Sequence changes in an antibody Fv designed against a PhnB-like protein

The target is a PhnB-like domain-containing protein from Pseudooceanicola.

Target sequence: MRVQPFLMFQGTAAEAAETYAGLFPDGSFRIEQAGPDGEAMLLKVSIGGQDLSFLESPVPHAFGFTPTFSLKVDCDTRAEVDHLYGALIDGGSALMELGEYPFSPWYGWLTDRFGLSWQIGISPTE

Starting Fv, numbered sequentially along each chain: VH: QVQLVQSGAEVKKPGSSVKVSCKASGYTFKYLYIHWVRQAPGQGLEWIGYIILANGNTEYNQKFKDKATITADESTNTAYMELSSLRSEDTAVYYCARLHPLDDYWGQGTLVTVSS VL: DIQMTQSPSTLSASVGDRVTITCSASSSVFLLHWYQQKPGKAPKLLIYTASNLASGVPARFSGSGSGTEFTLTISSLQPDDFATYYCHQAFGPQRTFGQGTKVEVK

Backbone model:
Amino acid sequence: MRVQPFLMFQGTAAEAAETYAGLFPDGSFRIEQAGPDGEAMLLKVSIGGQDLSFLESPVPHAFGFTPTFSLKVDCDTRAEVDHLYGALIDGGSALMELGEYPFSPWYGWLTDRFGLSWQIGISPTE
Amino acid sequence: QVQLVQSGAEVKKPGSSVKVSCKASGYTFKYLYIHWVRQAPGQGLEWIGYIILANGNTEYNQKFKDKATITADESTNTAYMELSSLRSEDTAVYYCARLHPLDDYWGQGTLVTVSS
Amino acid sequence: DIQMTQSPSTLSASVGDRVTITCSASSSVFLLHWYQQKPGKAPKLLIYTASNLASGVPARFSGSGSGTEFTLTISSLQPDDFATYYCHQAFGPQRTFGQGTKVEVK
């Protein structure tokens, strides 16, 4: 039995999958199911050793992602944090600005241009 | 430690514009946020907006989005705030600041006086 | 936007008094900070994340609260503490300051 995060997008699933896969050294994605015009409807995404499923919603919804769910990225270096943060903040907005915090020497919390919440930082040794 | 140095005081006529600068130094990281905060005489602090120096991304208080334009020149580590269509109620001290709990630092403030 | 209301607006006190300032938010605040400002000077961070003292801040300052109600306390007022105090909501893209509380000599 395995748990897999399953994310629903509203018009941006393929763009998000490609964007995220390109940001991680081990990142990849594939189209699992396509619609009648060849558009991606279900994608499998692998980033940071985590498998995800991205669904393109067939209909619009009044709800979307909220910051109560985030993908948290534990980085080893400031350069890794800056790389991910810089790419994801473009067109997005900060919840907590990138910088030093008591719980992490380098950390930021953001909502990206697709509405997904990310927490990106260096894990403390403790 | 981030340090912020602002341009000097300005006296302006109603209807004109002003551009205040804020030069940042003393940091080695890429994505520095510069916030702008105003304080009218005898009044409290009002947040205007911010810019990320490295990429020019901005966020504005809705109250100020038609009054203030925040820009940056990354090559000189300088943020700018331009106030347009100045009125007497725009008279205030304007601060730039890094509003971060472990590296909180404020510029010295720039007094902008709007009088006829 | 989260509206921040401080109480009282002005407080008269004597050296040695225990001073309590409150900040009420229109909705829950995750990151609440307190600033001190003296006339002619830029604000100075005192308390971050409701209850943590900033570097170099005397132990007589403390903060408490969560959700929509927050308190700044000065356990024994000193002459250097006559100033205006602001709460600040720092979570999310929008930032909000309270209207300020002036602590003045009685």

All structures and binding effects described here are computed predictions, not experimental measurements.

The first candidate combines heavy-chain p.Tyr33His and p.Asn55Trp, and its predicted effect on binding is unfavorable relative to the starting design, which remains the baseline. His33 keeps the tyrosine's hydrogen bond to target Tyr85 and its contact with Glu97, but no longer reaches Ala94. Trp55 lies against target Gly86, whereas the asparagine only grazes Ile89. Heavy-chain Phe29 and Tyr31 also lose contact with target Trp106 and Gly86, respectively. The lost packing may explain the result, though neither change is tested alone.

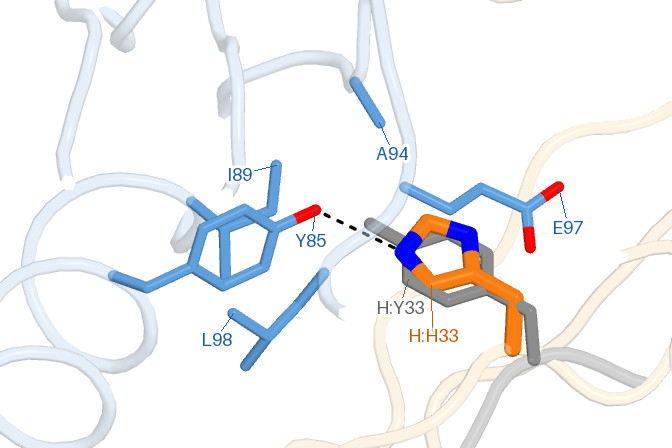
Heavy-chain p.Tyr33His near target Tyr85, Ala94 and Glu97, with the old side chain in gray, the new one in orange and target residues in blue. Throughout, dashed lines are the polar contacts of just the one model drawn; the discussion ignores those that don't recur across predictions.

Heavy-chain p.Phe29Trp and p.Tyr31Lys are predicted to leave the Fv binding far less tightly. In the baseline, these CDR-H1 rings cover target Trp106 (from position 29) and Asp82, Gly86 and Leu98 (from position 31). The candidate cannot be placed reliably on the target, so its contacts offer no explanation, and it is dropped.

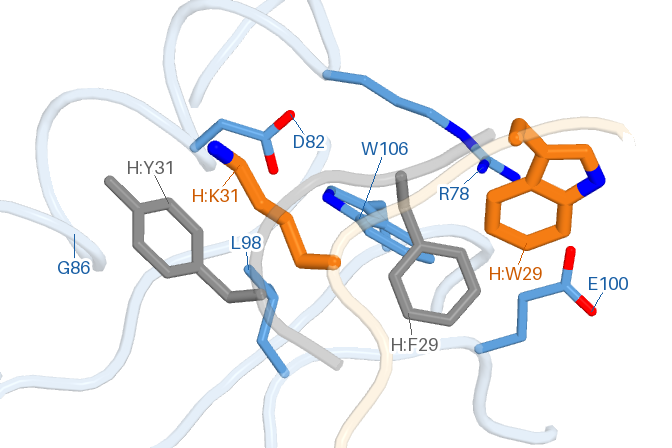
Heavy-chain p.Tyr31Lys and p.Phe29Trp with target Asp82, Gly86, Leu98 and Trp106.

Light-chain p.Ala90Gly, in CDR-L3, has a roughly neutral influence on modelled binding. Alanine and glycine both merely brush target Leu95, so the methyl group appears to contribute little to the interface. The baseline is unchanged.

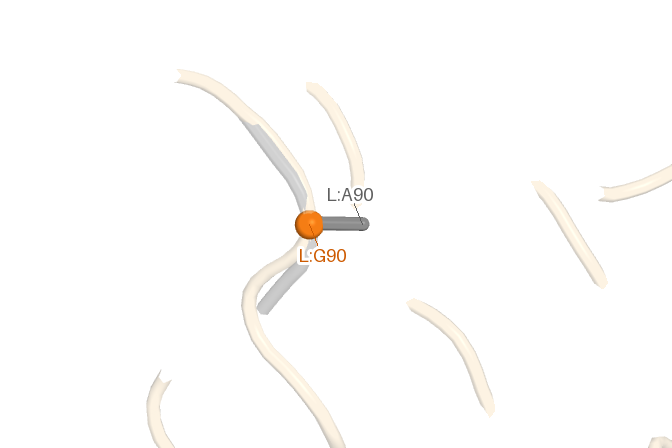
Light-chain p.Ala90Gly, with no target residue near enough to be drawn.

For this Fv, light-chain p.Gly92Glu greatly hinders predicted binding and is not kept. Gly92 forms a backbone-to-backbone hydrogen bond with Leu95 in a target strand, while the glutamate candidate has no dependable bound structure. Such a close approach of two main chains may leave no room for a long, charged side chain.

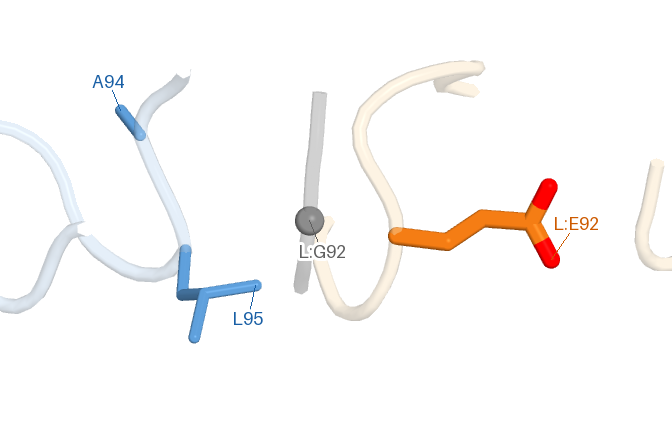
Light-chain p.Gly92Glu, overlaid on the baseline pose, beside target Ala94 and Leu95.

With heavy-chain p.Phe29Leu and p.Tyr31Phe, the Fv is expected to bind less tightly, and the baseline stands. Both positions keep their target partners: Trp106 for Leu29, and Asp82, Gly86 and Leu98 for Phe31. Heavy-chain Asn57, however, loses its hydrogen bond to the backbone of target Ile89. That loss may contribute, as may replacing an aromatic neighbor of the tryptophan with a smaller aliphatic one.

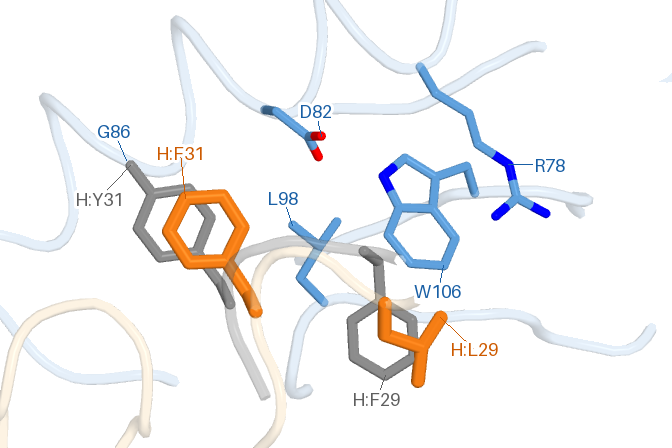
Heavy-chain p.Tyr31Phe and p.Phe29Leu with target Asp82, Gly86, Leu98 and Trp106.

When heavy-chain p.Pro101Ile is introduced, the baseline is outperformed in predicted binding. The CDR-H3 proline scarcely reaches target Tyr101, whereas isoleucine packs against this loop residue. A branched hydrocarbon side chain plausibly buries more of the aromatic ring. This candidate becomes the baseline.

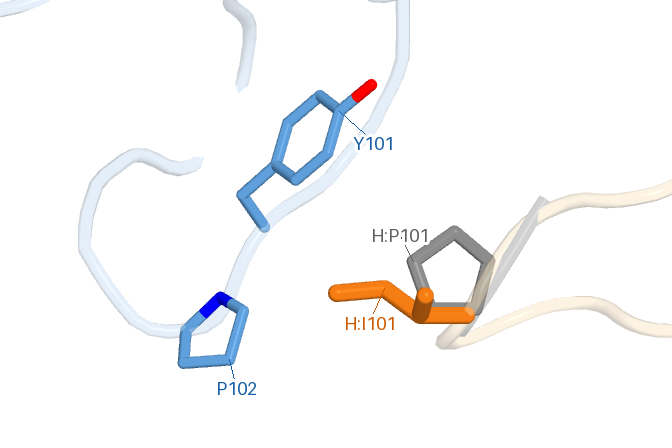
Heavy-chain p.Pro101Ile beside target Tyr101 and Pro102.

The computed effect of heavy-chain p.Tyr31Phe together with light-chain p.Ala90Gly is favorable, and both enter the baseline. Phe31 meets target Asp82, Gly86 and Leu98 just as tyrosine does, and light-chain position 90 stays at the margin of target Leu95. The contacts do not explain the gain. The glycine alone is neutral in the starting design, but the background now differs, so the credit belongs to the pair.

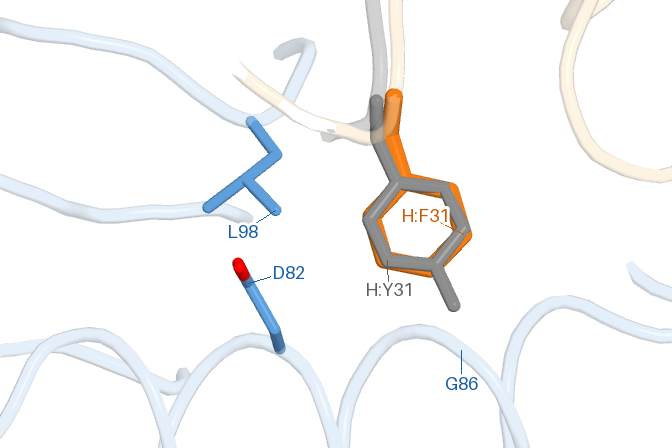
Heavy-chain p.Tyr31Phe with target Asp82, Gly86 and Leu98.

Heavy-chain p.Phe29Leu and p.Asn57Thr are predicted to leave the Fv bound less tightly, and neither is retained. Leu29 still touches target Trp106. In CDR-H2, Asn57 hydrogen-bonds to the backbone of target Ile89 and Gly92, while the shorter threonine makes no lasting contact. A new salt bridge from heavy-chain Arg98 to target Glu97 apparently fails to compensate. As before, Leu29 coincides with lost bonding at position 57, so the two effects cannot be separated.

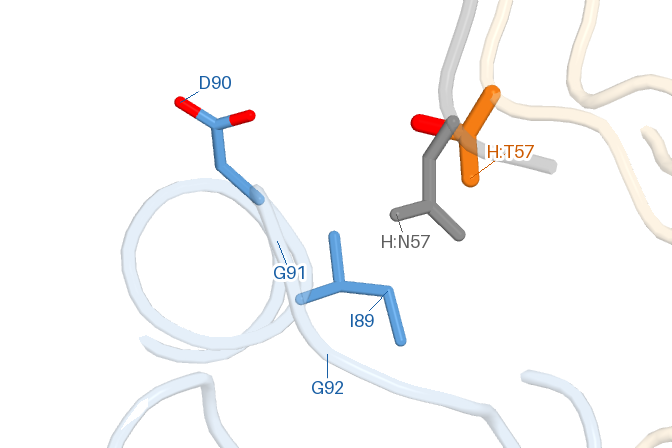
Heavy-chain p.Asn57Thr near target Ile89, Asp90, Gly91 and Gly92.

Within the binding site, heavy-chain p.Tyr33Arg and p.Leu102Val strongly disfavor modelled binding and are discarded. Val102 retains the leucine's contacts with target Glu100, Tyr101 and Pro102. Arg33 gives up target Tyr85 and Ala94 and forms a salt bridge with Glu97, which also gains heavy-chain Arg98 as a partner but loses heavy-chain His35. Heavy-chain Tyr27 and Phe29 pick up contacts with target Arg78 and Leu98, respectively. These additions seem a poor substitute for the ring's packing and the histidine's hydrogen bond, perhaps because burying charge is costly.

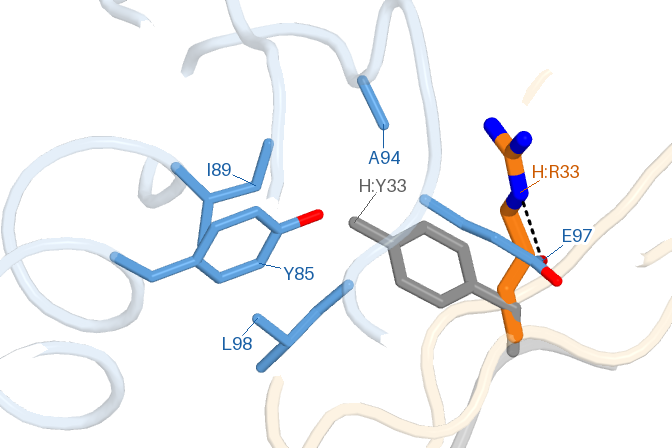
Heavy-chain p.Tyr33Arg among target Tyr85, Ala94 and Glu97.

Heavy-chain p.His35Met hinders predicted binding, so histidine stays. His35 rests against target Glu97 and hydrogen-bonds to it, whereas methionine, which has no side-chain donor, makes no stable target contact. Heavy-chain His100 takes over the glutamate, and heavy-chain Arg98 bonds to the backbone of target Leu98. Meanwhile, heavy-chain Tyr33 loses target Ala94, and heavy-chain Asn57 loses its bond to target Ile89. His35 may therefore both satisfy the carboxylate and keep neighboring contacts aligned.

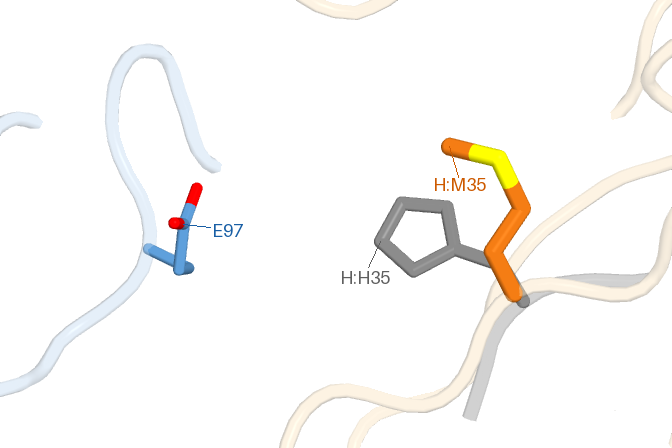
Heavy-chain p.His35Met beside target Glu97.

With heavy-chain p.Phe31Gln and p.Asn57Leu, the Fv is expected to bind far less tightly, and the baseline holds. Gln31 keeps target Leu98 but loses the helix residues Asp82 and Gly86. Leu57 lies against target Ile89 but cannot reproduce the amide's hydrogen bonds to the backbone. The bond from heavy-chain Glu59 to target Ser93 also disappears. The pair probably suffers from removing both a broad packing surface and a polar anchor.

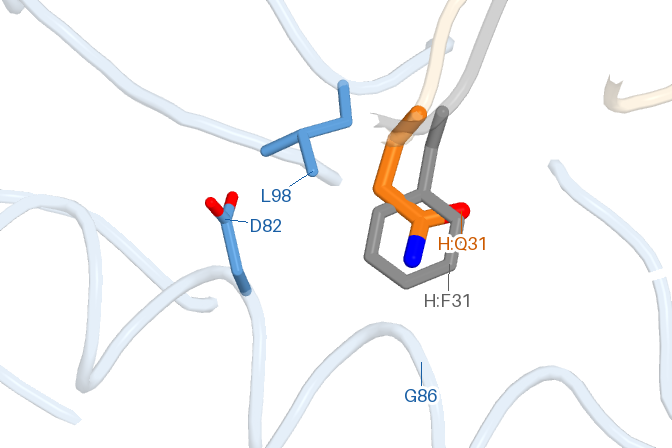
Heavy-chain p.Phe31Gln with target Asp82, Gly86 and Leu98.

Once heavy-chain p.Tyr33Phe is made, the baseline is surpassed in computed binding, and this candidate replaces it. Removing the hydroxyl turns the hydrogen bond with target Tyr85 into a packing contact, while Ala94 and Glu97 remain covered. The six-membered ring appears to be what matters here, and the hydroxyl's bond may not repay the cost of shedding water.

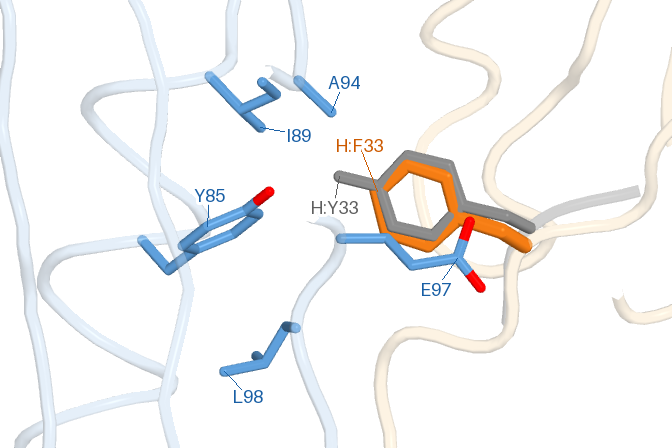
Heavy-chain p.Tyr33Phe among target Tyr85, Ala94 and Glu97.

The predicted effect of heavy-chain p.Phe29Tyr on binding is essentially null. Either ring sits against target Trp106, suggesting that a hydroxyl is tolerated but adds nothing. The baseline keeps phenylalanine.

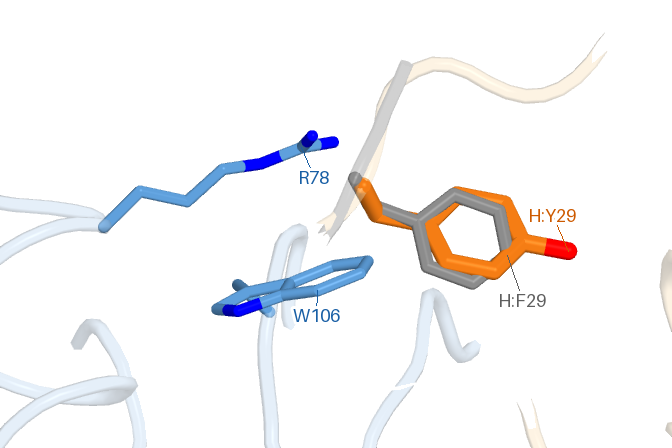
Heavy-chain p.Phe29Tyr near target Arg78 and Trp106.

Heavy-chain p.His100Tyr is predicted to leave the Fv binding less tightly and is not adopted. Tyrosine preserves the contact with target Gly99 and the hydrogen bond to the Glu100 backbone, but leans on Glu100 instead of Tyr101. The smaller imidazole probably fits this target loop better.

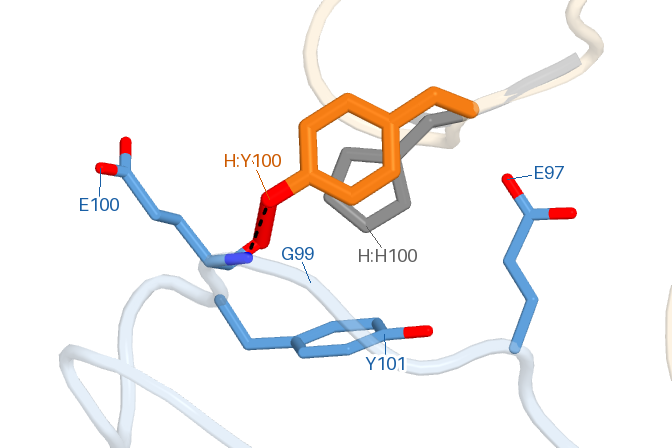
Heavy-chain p.His100Tyr with target Gly99, Glu100 and Tyr101.

Together, heavy-chain p.Glu59His and p.His100Tyr strongly disfavor modelled binding, leaving the baseline in place. Tyr100 again loses target Tyr101, and His59 touches target Ser93 without the glutamate's hydrogen bond. Target Ala94 also loses packing from heavy-chain Tyr50 and a backbone hydrogen bond from light-chain Arg95. The decline exceeds that for p.His100Tyr alone, suggesting that His59 adds a penalty by loosening contacts along this target strand.

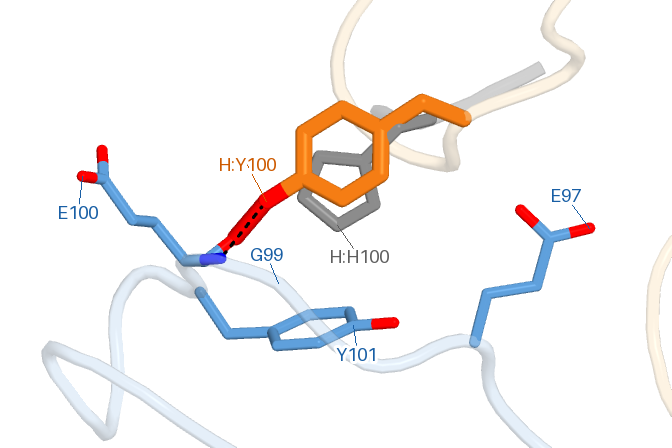
Heavy-chain p.His100Tyr near target Glu97, Gly99, Glu100 and Tyr101.

For this Fv, the heavy-chain reversion p.Phe31Tyr is about neutral in predicted binding, and Phe31 is retained. Both rings contact target Asp82, Gly86 and Leu98. The hydroxyl seems to matter little, which cautions against assigning the earlier paired gain to phenylalanine alone.

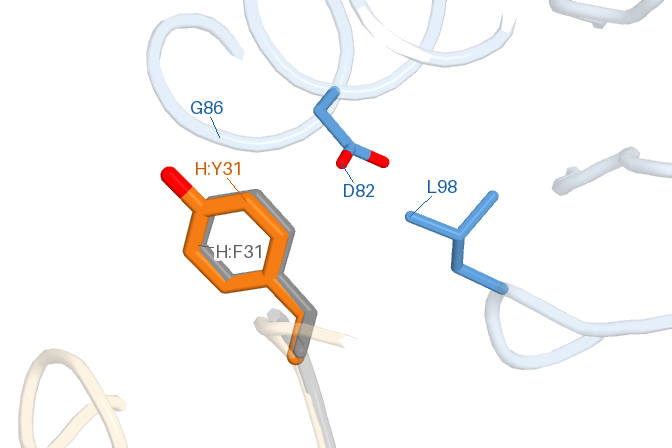
Heavy-chain p.Phe31Tyr with target Asp82, Gly86 and Leu98.

If heavy-chain p.Phe33Arg and p.His100Thr are introduced, the baseline remains by far the better predicted binder. The changes remove one ring that covers target Tyr85, Ala94 and Glu97 and another that engages Gly99 through Tyr101. No trustworthy bound arrangement emerges, so the new contacts are unknown, although the result agrees with that of the other Arg33 candidate.

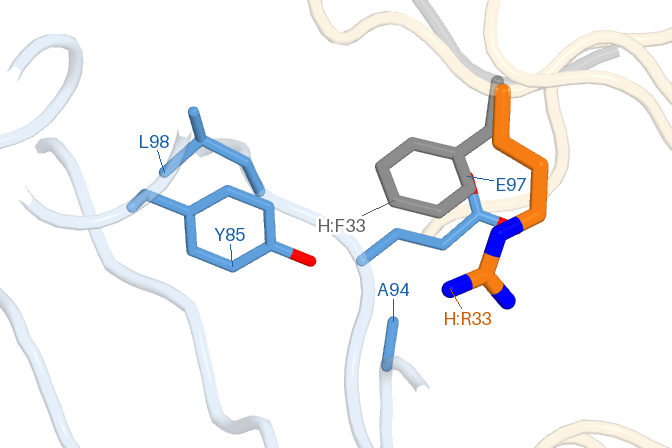
Heavy-chain p.Phe33Arg among target Tyr85, Ala94, Glu97 and Leu98.

The best design overall carries heavy-chain p.Tyr31Phe, p.Tyr33Phe and p.Pro101Ile with light-chain p.Ala90Gly. It is predicted to bind far better than the starting Fv, and its interface is modelled with confidence.

Final sequence: VH: QVQLVQSGAEVKKPGSSVKVSCKASGYTFKFLFIHWVRQAPGQGLEWIGYIILANGNTEYNQKFKDKATITADESTNTAYMELSSLRSEDTAVYYCARLHILDDYWGQGTLVTVSS VL: DIQMTQSPSTLSASVGDRVTITCSASSSVFLLHWYQQKPGKAPKLLIYTASNLASGVPARFSGSGSGTEFTLTISSLQPDDFATYYCHQGFGPQRTFGQGTKVEVK

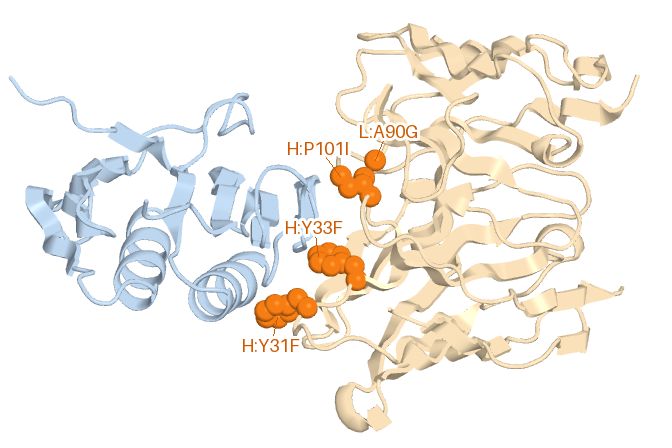
The final complex, with the target in pale blue, the Fv in pale orange and side chains that differ from the start as orange spheres.

Against this target, the predictions favor aromatic and aliphatic packing supported by well-placed hydrogen bonds. Heavy-chain positions 29 and 31 accept phenylalanine or tyrosine, the first against target Trp106 and the second against Asp82, Gly86 and Leu98. At heavy-chain position 33, phenylalanine is the best residue tried. The target loop from Gly99 to Pro102 is matched by heavy-chain His100 and the hydrophobic Ile101 and Leu102. Light-chain Phe30, Leu31 and Phe91, which are not varied, cover the nonpolar patch of target Leu95, Met96 and Trp109.

The favored polar contacts join heavy-chain His35 and Arg98 to target Glu97, heavy-chain Asn57 to the target Ile89 backbone, and heavy-chain Glu59 to target Ser93. Heavy-chain Tyr50 and light-chain Arg95 bond to the backbone of target Ala94, and light-chain position 92 is best left as glycine beside target Leu95. The predictions argue against glutamate at that position, methionine at heavy-chain 35 and tyrosine at heavy-chain 100. On the weaker evidence of paired changes, they also discourage leucine at heavy-chain 29, lysine or glutamine at 31, arginine or histidine at 33, and replacements that sacrifice the hydrogen bonds at 57 and 59.